# Designing a Minibinder Against an AA1-like Domain

A proline on a strand of the target, ringed by the binder's helices, marks this site on an AA1-like domain-containing protein from Xylariales. The binder is a helical minibinder of 92 residues. All structures here are computer models, and all effects on binding are predicted from them rather than measured.

Target sequence: MHAVTLLGLLAIPAVSTALKYAVPMSLKATDCTFPANYTVSNFTIYTDRFDSAKNSTSFIFDDPSTGINTNCSRNSTSKLHGSNRWPCDDSNVEFIYQTTGIAGLTLIEAACPGNVPQFEAAGLVRPDLACTNSTSGTTCVAKQSPIVGDFDSLQPAPPSSR

Starting binder: NEELEKLFKKLLKKDLKLLKKYLKDYAEAKGSITLEEFKALIESVIAQNSEEANSEEMVEVVDEIAEDFYDEWEKNGISLEELFELLDEYVQ

Predicted complex (target, then binder):
């Protein structure tokens, strides 16, 4: 262990090597924090027995390294952003939740917001649900809160996406 | 540079369809793409296939080749489809 390494330990930054995706070198020159992981808290799904318009999904997204903590929800008043992408209250975060295809909860976070082209990190978690039935419908809640997820891809954002 | 360019061609060939999709989507949505955007899209595509592709030496190869294609496209006024044909020929 070199003396320089000891100084590095004193300055152990959050930028340690948690990234599970490659960053293009031109983007590395920017002074921003790349999303590495996140937490999902209070993940809840309601499925109405009679009226699918009453269905909802909600959770809290947190990425302390980028400073984002936001509510994420989909309900009858939510506006879809492209196919299956729903914005959180912070528009730098979007999600996809589906039970077919790529099943689970996909989180999408803008990487280096404002970069041109805009890049986004994505990662998938599969919440383990405990469900309770009632006369109106079924409420499923994640058994773990928080759920920890990793971002494992980085891609240019679709040009029509926010 | 010859060995790095061979690697670059190999990596680009592997995901050339993805690059074409990015270029089409961006050009159609924004009307034009800057050289910096063009380079970034190419780098994104090759970075997905190899950590070794993310070296400073490879960035220099990408810069040189991207500038040549960008000049043909934007400066010399070829169509997006003609650019795609040039890219297909390049990776053969």
């Amino acid at each position: 262990m070199h003396a320089v390494t000891l100084l590095g330990l004193l300055a152990i930054p959050a930028v340690s090597t948690a990234l599970k995706y490659a960053v293009p070198m031109s983007l590395k020159a920017t002074d921003c924090t790349f999303p590495a992981n996140y937490t999902v808290s209070n993940f809840t799904i309601y499925t109405d027995r009679f009226d699918s318009a009453k269905n909802s999904t909600s959770f809290i997204f947190d990425d302390p390294s980028t400073g984002i903590n936001t509510n994420c929800s989909r309900n009858s008043t939510s506006k879809l952003h492209g196919s299956n992408r729903w914005p959180c209250d912070d528009s730098n975060v979007e999600f996809i939740y589906q039970t077919t295809g790529i099943a689970g909860l996909t989180l999408i976070e803008a990487a280096c917001p404002g970069n041109v082209p805009q890049f986004e990190a994505a990662g998938l978690v599969r919440p383990d649900l405990a469900c309770t039935n009632s006369t109106s419908g079924t409420t499923c809640v994640a058994k773990q809160s928080p759920i920890v997820g990793d971002f494992d891809s980085l891609q240019p954002a679709p040009p029509s996406s926010r | 540079n010859e060995e790095l360019e061979k690697l670059f061609k190999k990596l680009l060939k592997k995901d050339l369809k993805l690059l074409k999709k990015y270029l089409k989507d961006y050009a159609e949505a924004k009307g034009s793409i800057t050289l910096e955007e063009f380079k970034a899209l190419i780098e994104s595509v090759i970075a997905q296939n190899s950590e070794e592709a993310n070296s400073e030496e490879m960035v220099e190869v990408v810069d040189e080749i991207a500038e040549d294609f960008y000049d043909e496209w934007e400066k010399n006024g070829i169509s997006l489809e003609e650019l795609f044909e040039l890219l297909d020929e390049y990776v053969q």

Initially, binder residues Tyr22, Tyr26, Leu41 and Ser44 surround that proline, Pro156. The binder also meets target loop residues Val23, Val116, Pro117, Ala157 and Pro159, and helical residues Met25 and Ser26. Each variant is built from and compared with the reference, meaning the best design so far.

## 1. Y26D

Q: What does Y26D do in the binder's first helix?

A: It is predicted to be strongly deleterious. Tyr26 rests against target Pro117, Pro156 and Pro159 and hydrogen-bonds to the Ala157 backbone. With aspartate, the binder cannot be placed reliably. A short, charged side chain probably cannot replace an aromatic ring among prolines.

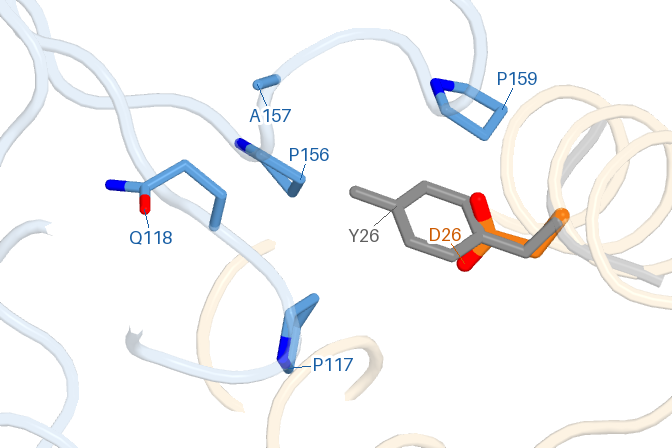
Y26D is overlaid on the earlier pose near Pro117, Pro156 and Pro159, with the old side chain gray, the new one orange and target residues blue. The close-ups each come from a single predicted structure, whose polar contacts are dashed; the text counts only contacts that most of the models share.

## 2. S44F

Q: How does S44F, in the second helix, fare?

A: The prediction is strongly beneficial, and this variant becomes the reference. Phe44 keeps serine's contacts with target Phe119 and Pro156 and adds Gln155, plausibly covering this largely nonpolar patch more fully. Elsewhere, binder Lys30 gains contact with target Pro159 and binder Glu43 with target Pro24 and Ser26, while Tyr26 loses Pro156.

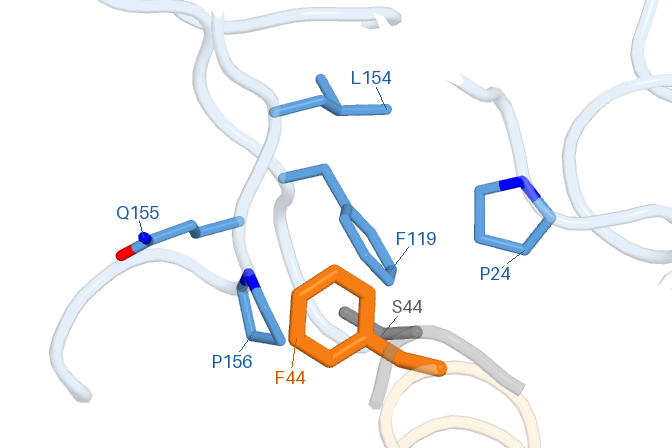
S44F is shown with target Phe119, Gln155 and Pro156.

## 3. S55W

Q: What follows from S55W in a binder loop?

A: A large deleterious effect is predicted. Tryptophan, like serine, only grazes target Met25, and the contacts just gained by Lys30 and Glu43 disappear. The bulk may disturb the fit while burying little extra surface.

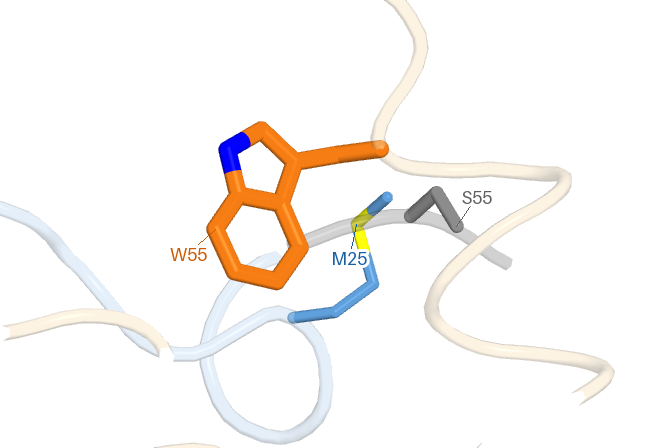
S55W appears beside target Met25.

## 4. V59Q

Q: How does the third helix respond to V59Q?

A: The edit is predicted to be deleterious. Val59 sits against target Met25, whereas glutamine only brushes Met25 and Ser26. A polar amide seems a poorer partner for methionine's greasy side chain.

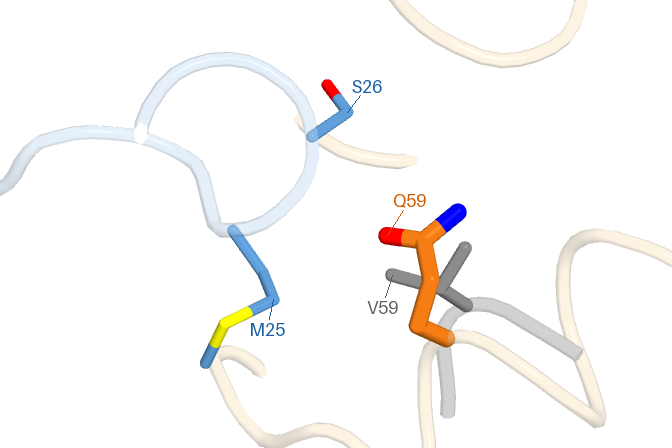
V59Q is drawn with target Met25 and Ser26.

## 5. Y22I

Q: What is the effect of Y22I in the first helix?

A: It is predicted to be highly deleterious. Tyr22 lies against target Pro156, which the shorter isoleucine hardly reaches, suggesting that the ring's reach or flat face matters. Binder Glu43 also loses its packing and its hydrogen bond to the target Met25 backbone. New proline contacts from binder Tyr26, Leu41 and Phe44 do not compensate.

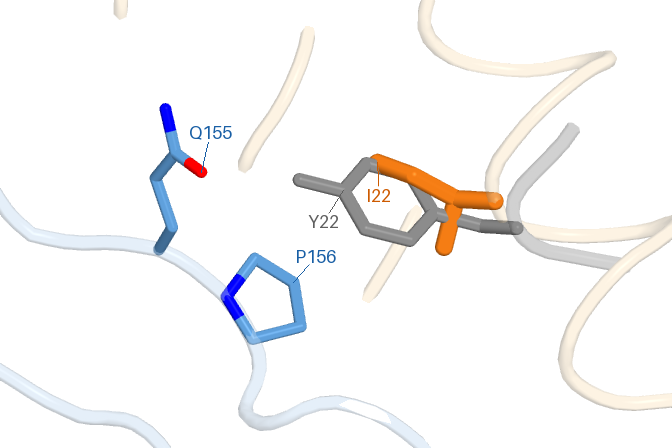
Y22I is shown near target Gln155 and Pro156.

## 6. E36R

Q: What does reversing a second-helix charge with E36R do?

A: It is predicted to be neutral, so the reference stands. Glu36 skims target Val116, and arginine hydrogen-bonds to that residue's backbone. Such a peripheral bond may offer little over bonding to water.

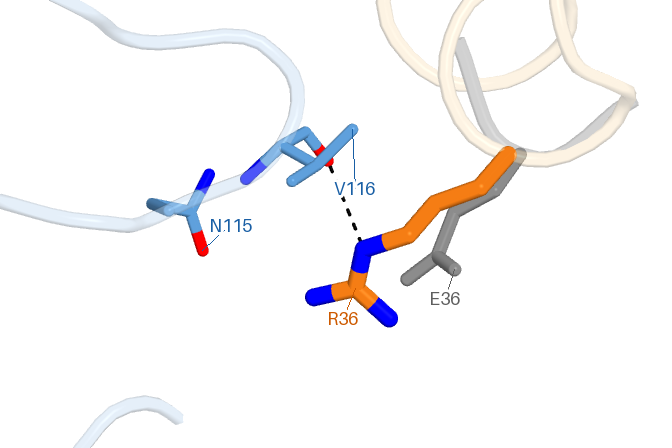
E36R appears with target Asn115 and Val116.

## 7. Y22K+V59T

Q: How does Y22K+V59T, spanning the first and third helices, compare?

A: The pair is predicted to be strongly deleterious. Lys22 makes only glancing contact with target Gln155 and Pro156, as does Thr59 with Met25. Binder Glu43 loses its bond to the Met25 backbone. Both edits add polarity at nonpolar contacts, so either could be responsible.

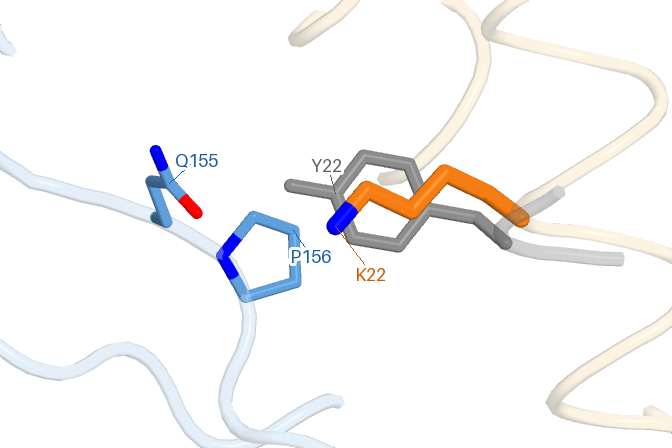
Y22K is drawn beside target Gln155 and Pro156.

## 8. E37P

Q: What happens with E37P in the second helix?

A: The predicted effect is severely deleterious. Proline retains glutamate's contacts with target Val116 and Pro117, and binder Leu41 and Phe44 gain packing. However, Tyr26 and Glu43 lose their bonds to the target backbone at Ala157 and Met25, respectively. Lacking an amide hydrogen, proline may distort the helix.

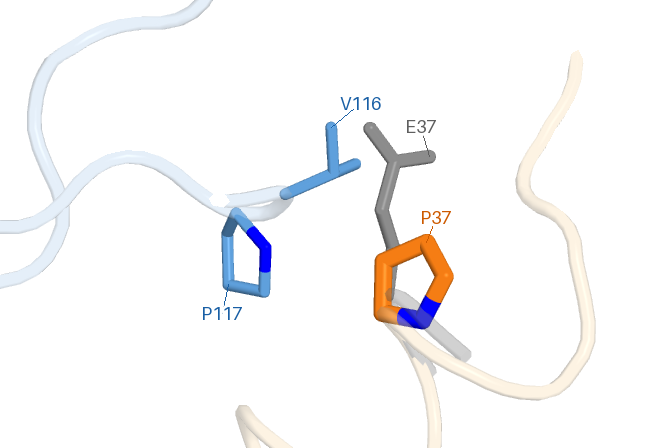
E37P is shown against target Val116 and Pro117.

## 9. E28D+V59I

Q: How does E28D+V59I, in the first and third helices, fare?

A: It is predicted to be deleterious. Position 28 stays off the target, and Ile59 keeps valine's contact with Met25. Binder Glu37 loses target Pro117, while Glu43 loses Pro24 and its Met25 backbone bond. Aspartate's low helix propensity or isoleucine's extra bulk could contribute, but this variant cannot separate them.

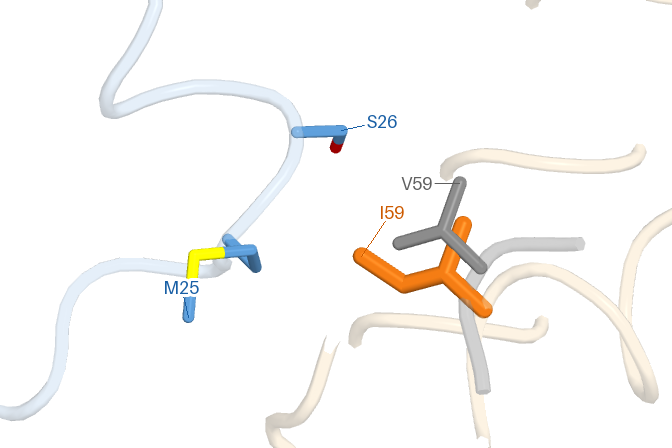
V59I appears near target Met25 and Ser26.

## 10. Y22L+F44N

Q: What does Y22L+F44N do across the first two helices?

A: A strongly deleterious result is predicted. Both original rings contact target Pro156, with Phe44 also covering Phe119 and Gln155. Without them, no dependable binding arrangement emerges. Lost aromatic packing is a likely cause, though each edit's share is unknown.

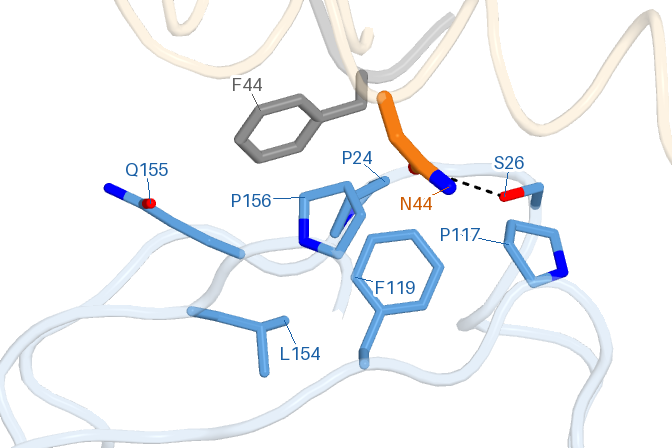
F44N is drawn with target Phe119, Gln155 and Pro156.

## 11. E36Q+F44Y

Q: What comes of E36Q+F44Y, both in the second helix?

A: The combination is predicted to be deleterious. Gln36 turns a faint contact into a hydrogen bond with the target Val116 backbone. Tyr44 keeps phenylalanine's partners and adds packing and a backbone bond with target Leu154, while binder Asn54 gains contact with Met25. These gains do not explain the outcome.

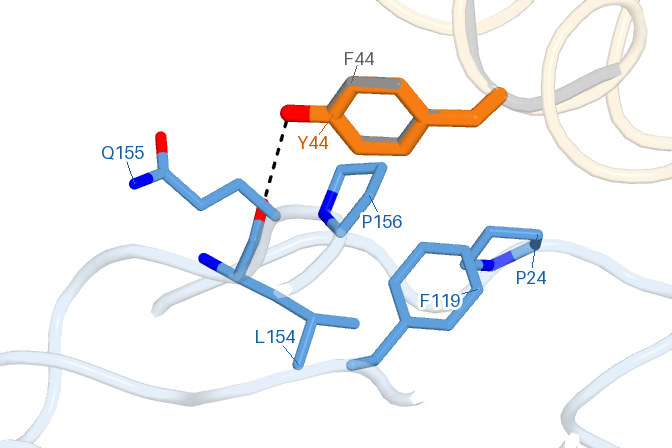
F44Y is shown with target Phe119, Leu154 and Pro156.

## 12. E43P+S55V

Q: How does E43P+S55V, in the second helix and following loop, compare?

A: It is predicted to be severely deleterious. Glu43 hydrogen-bonds to the target's Met25 and Ser26 backbone and the Ser26 side chain, whereas Ser55 scarcely meets Met25. The variant has no trustworthy placement. Proline removes the carboxylate and may bend the helix, although valine could also contribute.

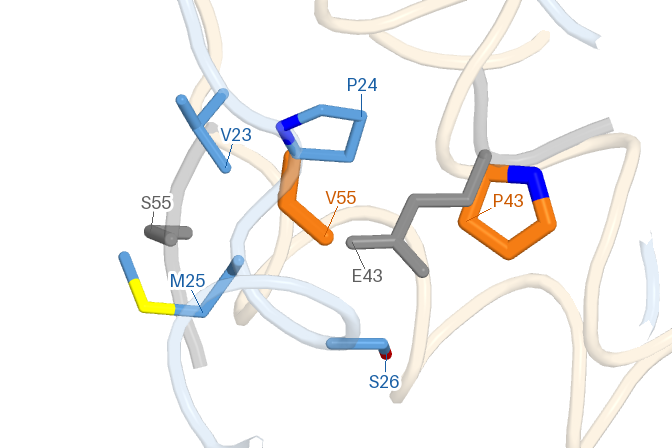
E43P+S55V is overlaid on the earlier pose beside target Pro24, Met25 and Ser26.

## 13. E56N

Q: What does E56N do in the third helix?

A: The prediction is deleterious. Both side chains contact target Met25, so the local contacts offer no clear reason. Binder Glu43 loses packing with target Pro24 and Ser26, suggesting an indirect effect.

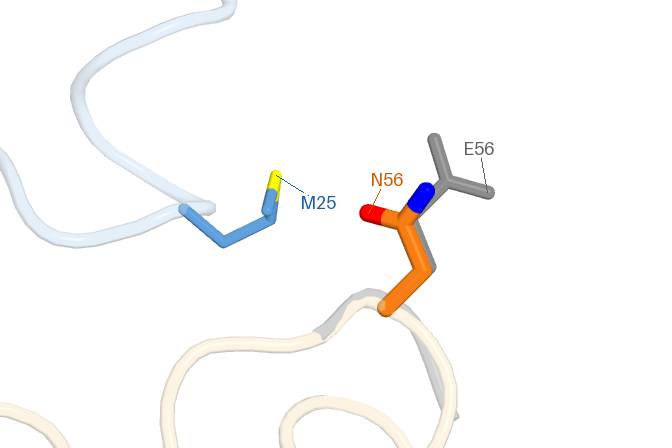
E56N appears next to target Met25.

## 14. K30P+E37D

Q: What follows from K30P+E37D in the first two helices?

A: A large deleterious effect is predicted. Pro30 loses lysine's contact with target Pro159. Asp37 gives up Pro117 while bonding to target Asn115 and the Val116 backbone. The binder shifts, gaining contacts with Val116 and Ser26, but its Ala29, Ala40 and Leu41 lose their proline partners. Both replacements suit helices poorly, which may explain the movement.

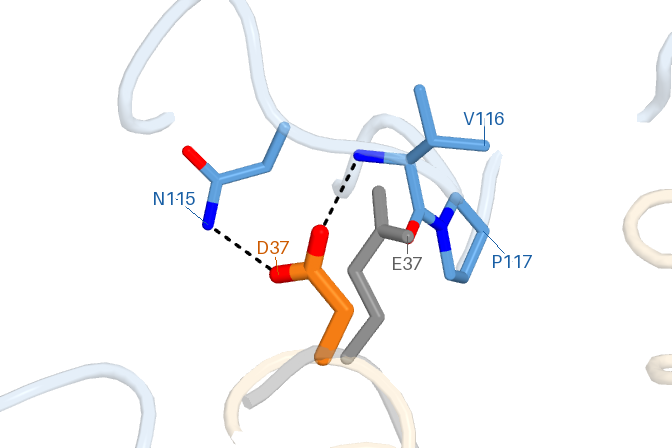
E37D is shown near target Asn115, Val116 and Pro117, with the old binder overlaid on the new pose.

## 15. F38M+L87F

Q: How does F38M+L87F, in the second and fourth helices, fare?

A: The pair is predicted to be beneficial and is carried forward. Neither position steadily contacts the target before or after, but binder Phe44 gains target Pro24. Repacking within the binder may adjust its binding face, though neither edit can be credited alone.

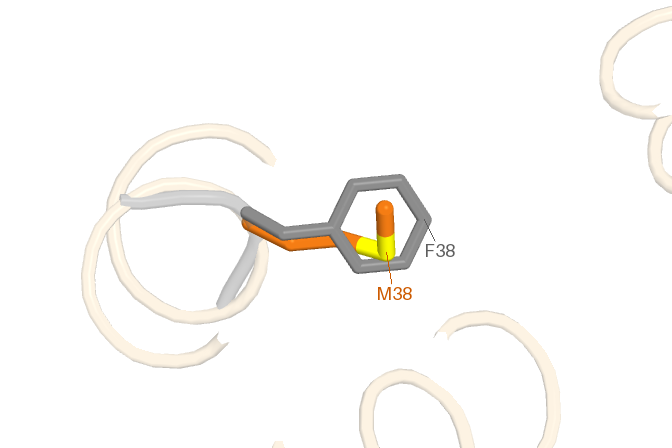
F38M is shown with no target residue near enough to draw.

## The resulting design

The best design is S44F+F38M+L87F. It has a confidently modelled interface and is predicted to bind far better than the start.

Final binder: NEELEKLFKKLLKKDLKLLKKYLKDYAEAKGSITLEEMKALIEFVIAQNSEEANSEEMVEVVDEIAEDFYDEWEKNGISLEELFELFDEYVQ

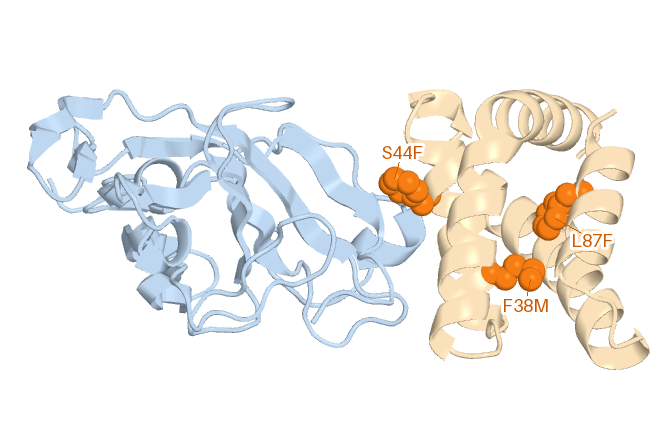
The final complex shows the target in pale blue, the binder in pale orange and side chains changed from the start as orange spheres.

## What this target wants

The predictions favor aromatic rings against the target's proline-rich surface: binder Tyr22 on Pro156, Tyr26 on Pro117 and Pro159, and Phe44 across Pro24, Phe119, Gln155 and Pro156. They also favor keeping binder Glu43 to hydrogen-bond with target Met25 and Ser26, and a compact, nonpolar Val59 beside Met25. Hydrophobic changes away from the interface can help, as Met38 and Phe87 do together.

They disfavor replacing the interface rings with nonaromatic side chains, putting proline in the contacting helices, placing tryptophan at binder position 55 or swapping Glu56 for asparagine. Extra hydrogen bonds alone are no assurance of better predicted binding.